# Side-chain swaps in a minibinder against a bacterial metallophosphoesterase

The target is a bacterial metallophosphoesterase, possibly a single domain of it.

Target sequence: MINLIIRLKYAIISDIHGNLEALESVIAEIEKKGVDTILCLGDVVGYGPNPNECVDIIRKRAEVILAGNHDYAPIGKLDVSYFNPWARSAIEWTADHLTQSSVDFLIELPLKIDLDGFTIVHATPQNPEEWNYINTIGDAALNFPEFNSQICFIGHSHVPMAIYVTENNEHRVSKKNPLKIKKSRRYIINVGSVGQPRDLNPKASFSIYDNKTNVYENFRVGYAVAETQRKIRETQLPEFLAERLAAGQ

Starting minibinder: MKKYPLKTFEYVYQGKDYKFLVSATWIEGKTLIAIVDGEKFIRKAKASRNEQFVIYLEILKEIMIEILERQ

Here is the predicted structure of the unmutated complex.
Amino acid sequence: MINLIIRLKYAIISDIHGNLEALESVIAEIEKKGVDTILCLGDVVGYGPNPNECVDIIRKRAEVILAGNHDYAPIGKLDVSYFNPWARSAIEWTADHLTQSSVDFLIELPLKIDLDGFTIVHATPQNPEEWNYINTIGDAALNFPEFNSQICFIGHSHVPMAIYVTENNEHRVSKKNPLKIKKSRRYIINVGSVGQPRDLNPKASFSIYDNKTNVYENFRVGYAVAETQRKIRETQLPEFLAERLAAGQ
Amino acid sequence: MKKYPLKTFEYVYQGKDYKFLVSATWIEGKTLIAIVDGEKFIRKAKASRNEQFVIYLEILKEIMIEILERQ
Repeated sequence: MINLIIRLKYAIISDIHGNLEALESVIAEIEKKGVDTILCLGDVVGYGPNPNECVDIIRKRAEVILAGNHDYAPIGKLDVSYFNPWARSAIEWTADHLTQSSVDFLIELPLKIDLDGFTIVHATPQNPEEWNYINTIGDAALNFPEFNSQICFIGHSHVPMAIYVTENNEHRVSKKNPLKIKKSRRYIINVGSVGQPRDLNPKASFSIYDNKTNVYENFRVGYAVAETQRKIRETQLPEFLAERLAAGQ
Repeated sequence: MKKYPLKTFEYVYQGKDYKFLVSATWIEGKTLIAIVDGEKFIRKAKASRNEQFVIYLEILKEIMIEILERQ
């Protein structure tokens, strides 16, 4: 097969978690920058007070959408006993508030997709249905053999991170942003969270990968955190889910 | 019925850059109709909502190779 590459600029988002204000700010910023397509790595719902509104936006705006564990749990595709008490409370609340239209959408989401030069998956390319984390170089080392593309984009931990392996099989964290993708390296890149950052930066995270220039860049955009907090506090969702948003926890 | 509006796609084929003007429509997720530089192509492929974009890109690659390999 003759190798042909279509040059596209991708916006990549993940871990929206029902945070409408963050999602709207991210979408607006993506529109200003201009992209060819939006990819969503999952966890559209969970934790946040606007699951159906986030599903509606993502159904319309993203061309490829994956499942995260919080997309599967409230619709009965994942055993909730594996979640901590705050997450389990949020899953139960979400299950009570999802419309049938949202359920029908979430149930069909795939776990892993290959595109030109990269793989996308919510958690890990190794056994994606087990929802493991890639938090360390050791975790990444176990996962590099589990995809064939140069790059694997992930979410799940809510922490932006880039780990690469060299042709000499050395594994390292890259702190560069923007990051120029080098042909001699393979990468696992976490795009962070739109709706619930956990890197002590409360701003919504999203990323752009341009396969014309081979440049990856992570962006942070402010949103109306107080409005999201107000909405959470008006529900039976745990108070911690409101508090953590302002701290990026 | 998913529609992809008219746009220019840039390709790299055998180390050279090419451009094609493309629009396309999925008919009920079972048939893709693509217009590539004014020429109509019809391809049957089952594509769920979440597969449509990936399969669209794969079909475009096949069409573009076909066009480029004509003399």

All structures and outcomes described here are computed predictions, and none has been tested in the laboratory.

## 1. N50→I

N50→I is predicted to diminish binding, so the starting design remains the reference, the best design so far. Binder N50, in the helix, rests against target P110. Isoleucine keeps that contact and adds target L109, but neighbouring binder R49 loses its hydrogen bond to the backbone of target E63. The extra nonpolar contact may not repay the disturbance to this polar patch.

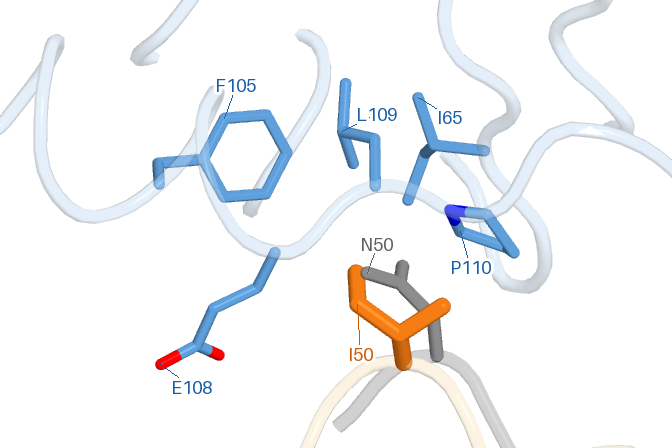
N50→I near target I65, F105, E108, L109 and P110, with the old side chain gray, the new one orange and target residues blue. Only one of the repeated predictions is pictured each time, with dashes for its possible hydrogen bonds; the text goes by what most predictions agree on, which may be fewer bonds.

## 2. F53→I

With F53→I, predicted affinity falls sharply. From the binder helix, the phenyl ring spans target T37, E63 and V64, whereas isoleucine no longer reaches V64. Other contacts shift too: binder V12 leaves target R7, and binder R49 loses its bond to the target E63 backbone. New contacts from binder Y4, R49 and L60 do not compensate. A short, branched side chain seems a poor substitute for the broad ring.

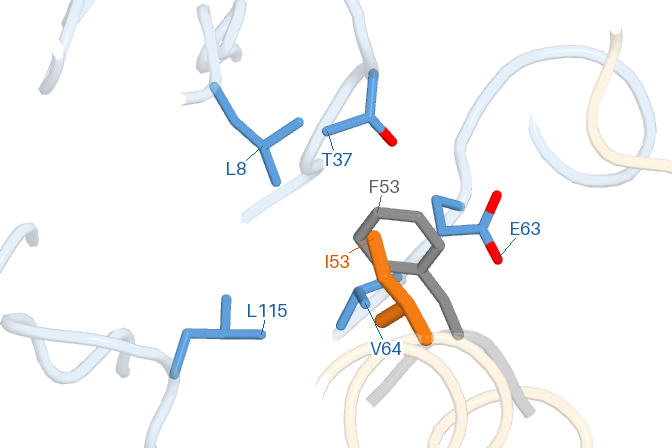
F53→I with target L8, T37, E63, V64 and L115.

## 3. F9→Y

F9→Y comes out ahead in the prediction and becomes the reference. On the binder's first strand, F9 touches target I6 and L8, while tyrosine keeps only L8. The hydroxyl may suit a partly exposed position, but no new hydrogen bond to the target appears, and the contacts do not explain the gain.

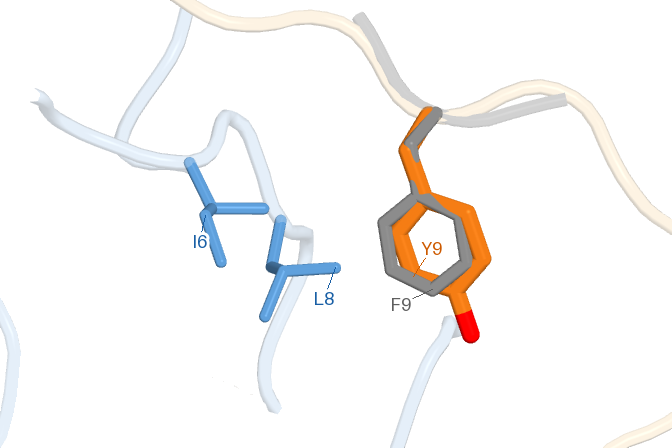
F9→Y beside target I6 and L8.

## 4. L57→Y + I65→F

The calculation strongly disfavors L57→Y + I65→F. Both swaps enlarge side chains on the binder helix. Y57 meets target I6 and L8 as leucine does, while position 65 moves from target L4 to I2. Binder Y9 trades target L8 for I6, and binder K61 trades target I6 for I2. The added bulk may unsettle the fit over the target's N-terminal strand, though neither swap can be blamed alone.

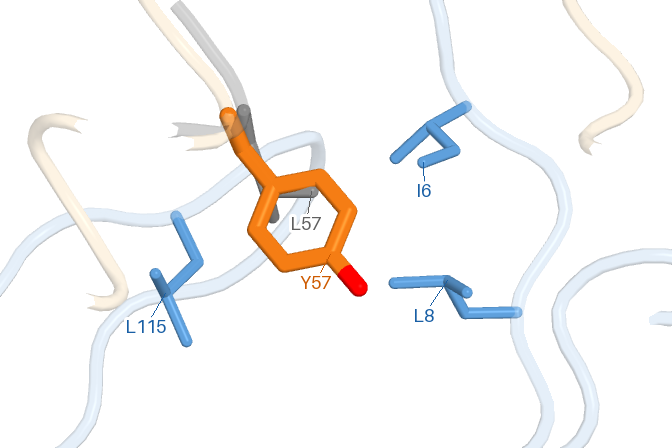
L57→Y with target I6, L8 and L115.

## 5. K61→D + I67→M

K61→D + I67→M is predicted to boost binding, and both swaps enter the reference. In the binder helix, K61 lies along target L4 and I6 and forms a salt bridge with target D116. Aspartate retains only L4. Binder Y9 regains target I6 as binder L57 loses it, and position 67 has no lasting target contact with either side chain. These contacts do not account for the improvement, which could come from either swap.

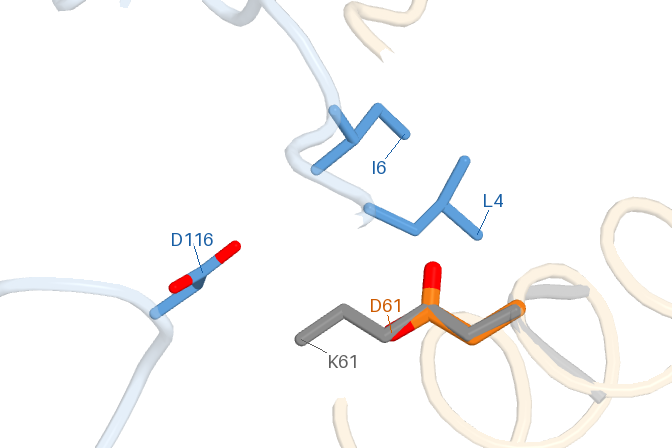
K61→D near target L4, I6 and D116.

## 6. Y11→I + R49→K

Predicted affinity is lower for Y11→I + R49→K. On the binder strand, isoleucine preserves the tyrosine's contacts with target L4 and I6. In the helix, lysine loses the hydrogen bonds that R49 makes to the backbone of target R59, A62 and E63. The backbone bond between binder Q14 and target N3 also goes. Arginine's broad guanidinium group can bridge carbonyls more readily than lysine's amine, making its loss a plausible cause, but the strand swap may contribute.

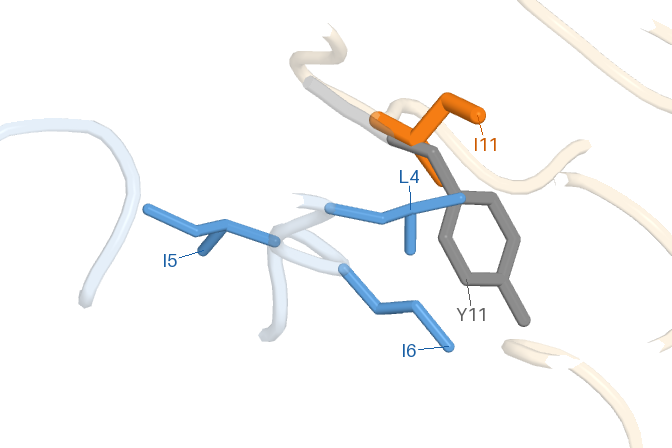
Y11→I alongside target L4, I5 and I6.

## 7. K2→M + V54→R

The mutant K2→M + V54→R comes out behind in the prediction. Methionine removes the salt bridge from binder loop residue K2 to target E63. In the helix, V54 only grazes target V64, I113, D114 and L115, while arginine settles against L115. Binder N50 also gains a hydrogen bond to the backbone of target I65. The lost ion pair, or a charge placed among largely nonpolar residues, may outweigh these gains.

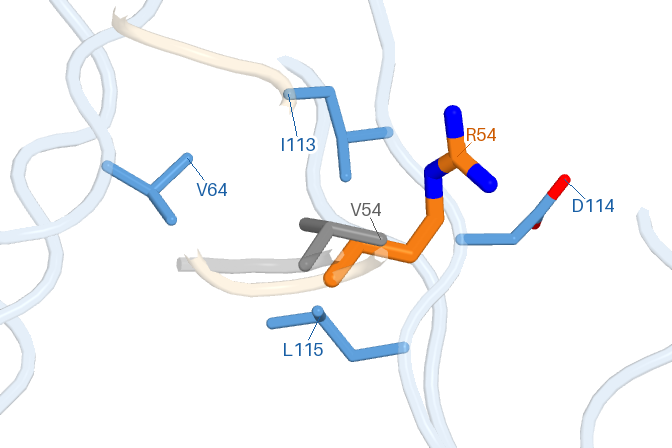
V54→R with target V64, I113, D114 and L115.

## 8. M64→F

M64→F is disfavored by the calculation. Binder M64, late in the helix, lies against target L4, which the phenyl ring only brushes. In this reference, flexible methionine may follow the surface more easily than a rigid ring does.

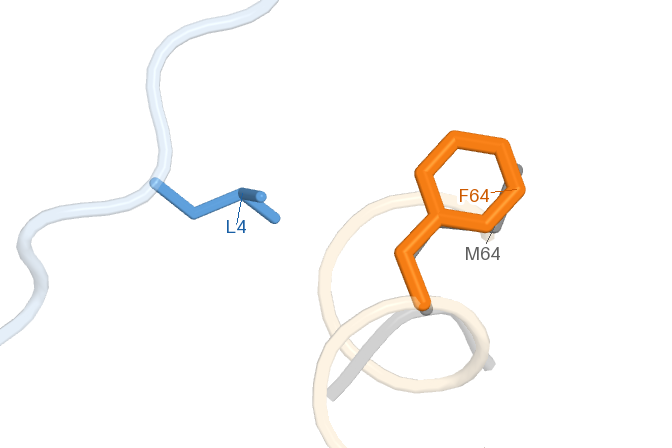
M64→F next to target L4.

## 9. K7→R + N50→I

Predicted affinity falls with K7→R + N50→I. Arginine at binder strand position 7 maintains the salt bridge to target D36, and isoleucine at helix position 50 stays against target P110. The contacts therefore offer no explanation. Since N50→I also loses on its own in mutant 1, it is the likelier cause, and the effect of K7→R remains unresolved.

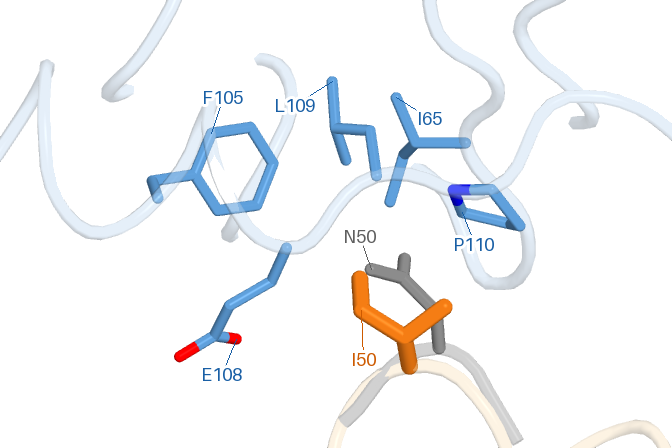
N50→I among target I65, F105, E108, L109 and P110.

## 10. K7→T + E10→N

K7→T + E10→N is predicted to diminish binding greatly. Both swaps take a charge off the binder's first strand, removing the salt bridges from K7 to target D36 and from E10 to target K212. N10 still touches target R7 and pairs with its backbone, but binder Q14 loses its backbone bond to target N3. Added contacts from binder Y11, N50 and F53 do not rescue the mutant. The strand pairing appears to need support from charge pairing, although the separate value of each bridge is unknown.

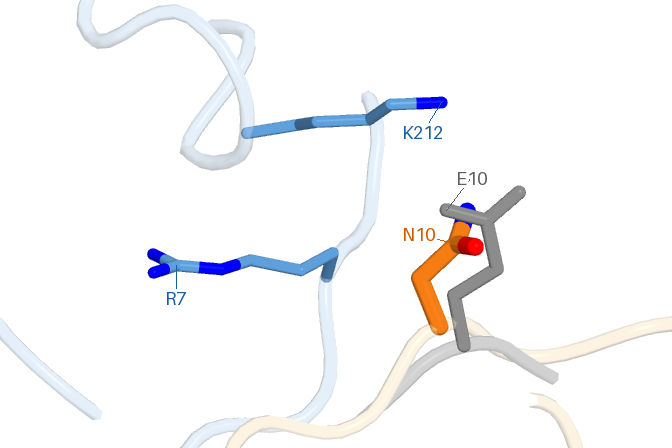
E10→N with target R7 and K212.

## 11. Y9→I + D61→K

Y9→I + D61→K has lower predicted affinity than the reference. Binder Y9 covers target I6 and L8, whereas isoleucine makes only glancing contact with I6. Lysine at 61 keeps target L4 and recovers both I6 and the D116 salt bridge, and binder F53 gains target L115. Because the lost contacts belong to position 9, removal of its ring is the more likely cause, though that swap is not isolated.

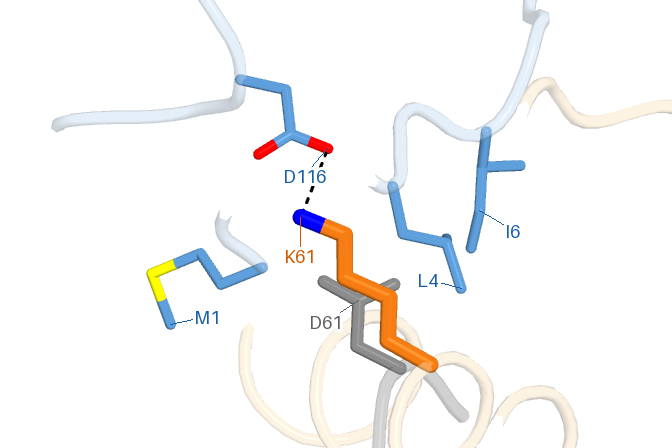
D61→K near target M1, L4, I6 and D116.

## 12. F53→V + L68→Y

F53→V + L68→Y comes out far behind in the prediction. In the reference helix, F53 sits on target T37, E63 and V64, while L68 scarcely reaches target L4. The mutant cannot be placed reliably on the target, so its contacts cannot be read. The result agrees with the cost of shrinking F53 in mutant 2, but the tyrosine may also play a part.

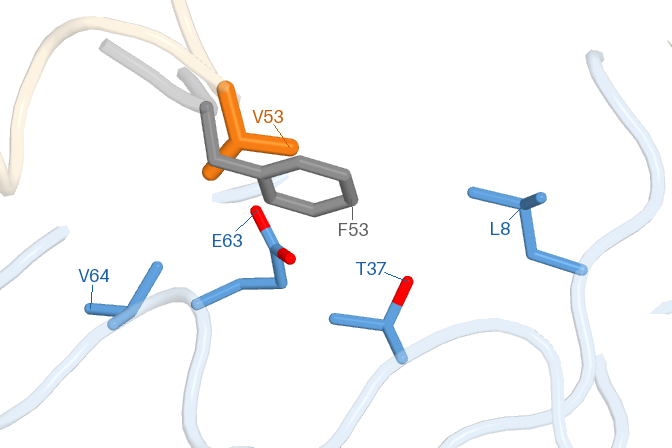
F53→V with target L8, T37, E63 and V64.

## 13. E10→Y + R49→K

For E10→Y + R49→K, predicted affinity falls. Binder Y10 preserves the backbone hydrogen bond to target R7, but gives up the glutamate's packing against that residue and its salt bridge to target K212. Binder K49 again fails to hold the backbone of target R59, A62 and E63. Each swap removes polar interactions, so either could explain the outcome.

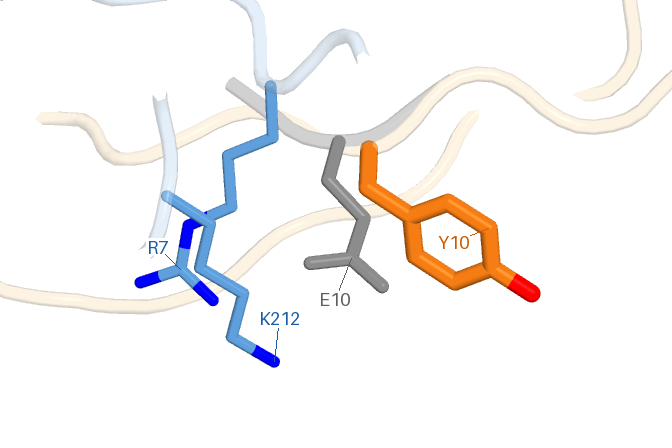
E10→Y beside target R7 and K212.

## 14. K3→E

K3→E leaves predicted affinity essentially unchanged and is not carried forward. This binder loop position makes no persistent contact with the target as lysine or glutamate, which is probably why reversing its charge matters so little.

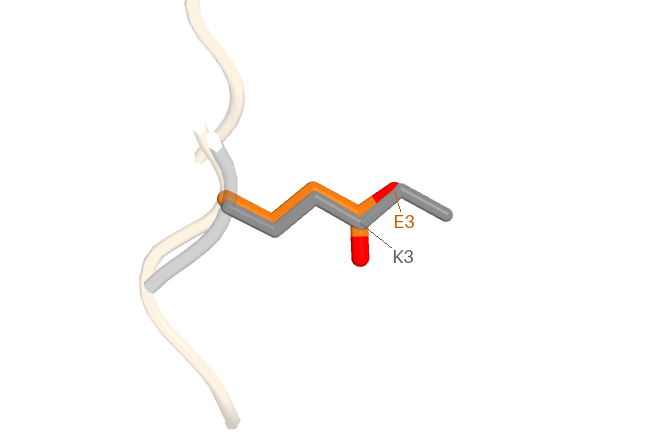
K3→E, with no target residue near enough to be drawn.

## 15. Y13→M + Q14→R

The calculation disfavors Y13→M + Q14→R. Methionine on the binder strand touches target L4 just as tyrosine does. In the adjoining loop, arginine loses the backbone hydrogen bond from Q14 to target N3, and binder D61 also slips off target L4. Since that bond involves only main-chain atoms, its loss suggests a shift at the end of the strand, which either swap might cause.

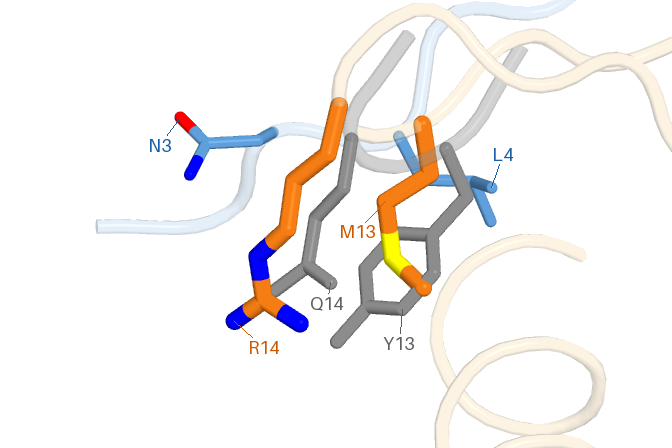
Y13→M + Q14→R with target N3 and L4.

## 16. F20→S + D61→K

Predicted affinity rises with F20→S + D61→K, and this mutant becomes the reference. Position 20, on the binder's second strand, has no stable target contact before or after. Where D61 touches only target L4, lysine adds I6 and the salt bridge to target D116. Binder L60 and M64 also reach target I6, while binder Y9 leaves it and binder Q14 loses its bond to target N3.

Lysine's long aliphatic stem and positive tip look well suited to a nonpolar patch beside an aspartate. Yet mutant 5 improves while removing it and mutant 11 declines while restoring it, so its value may depend on the accompanying swaps. An indirect effect of S20 is also possible.

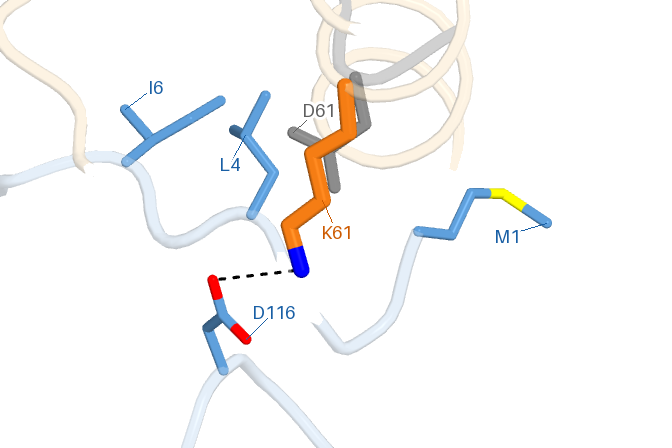
D61→K with target M1, L4, I6 and D116.

## 17. M64→F

On the new reference, M64→F comes out about level in the prediction, and methionine stays. Both side chains contact target L4 and I6 from the binder helix. The same swap loses in mutant 8, where the ring hardly meets L4, which suggests that the background containing S20 and K61 accommodates it better.

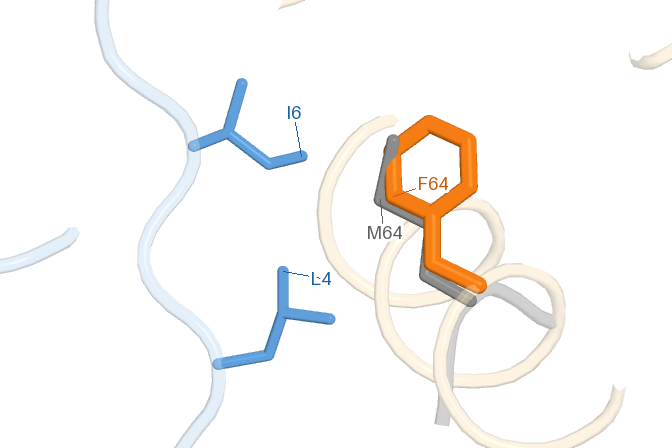
M64→F beside target L4 and I6.

## The final design

The best design overall is mutant 16, which differs from the start by F9→Y + F20→S + I67→M, with position 61 back at its original lysine. Its predicted affinity is far higher than that of the starting design, and its interface is modelled with confidence.

Final sequence: MKKYPLKTYEYVYQGKDYKSLVSATWIEGKTLIAIVDGEKFIRKAKASRNEQFVIYLEILKEIMIEMLERQ

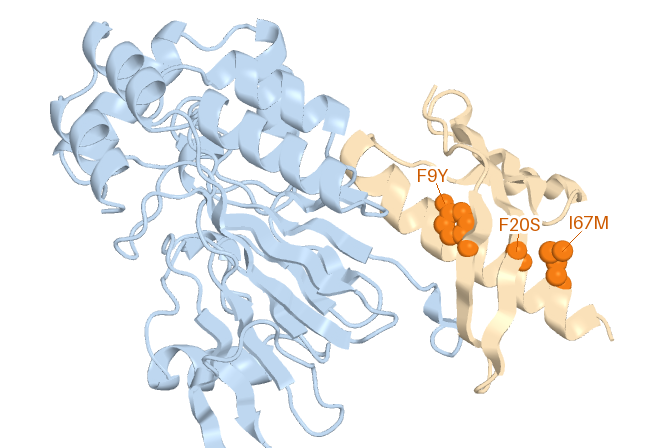
The final complex, with the target pale blue, the binder pale orange and side chains that differ from the start as orange spheres.

## What this target wants from a binder

The predictions favor a binder strand paired with the target's N-terminal strand, with backbone bonds from binder E10 and V12 to target R7 and I5. They also favor complementary charges along it: a positive side chain at binder position 7 for target D36, and a negative one at 10 for target K212. Removing both is heavily penalized. Tyrosine is the preferred residue among those tried at binder position 9, over target L8, while binder Y11 and Y13 cover the area around target L4.

On the binder helix, the clearest preference is for phenylalanine at 53, against target T37, E63 and V64. Both mutants with a smaller, branched residue there fare far worse. Asparagine is favored over isoleucine at 50. Arginine at 49 holds the target backbone where lysine does not, although lysine is only tested alongside other swaps. Binder L57, L60, M64 and I65, together with the stem of K61, supply an aliphatic surface for target L4, I6 and L8. The K61 bridge to target D116 is present in the best design but appears dispensable.

The calculations argue against adding aromatic bulk to that helix face: rings at 57 and 65 together are strongly disfavored, and one at 64 is neutral at best. They also disfavor losing binder K2 while placing arginine at 54. Extra contacts alone are an unreliable guide to predicted affinity, and the retained S20 and M67 have no steady contact with the target, so positions outside the interface may matter as well.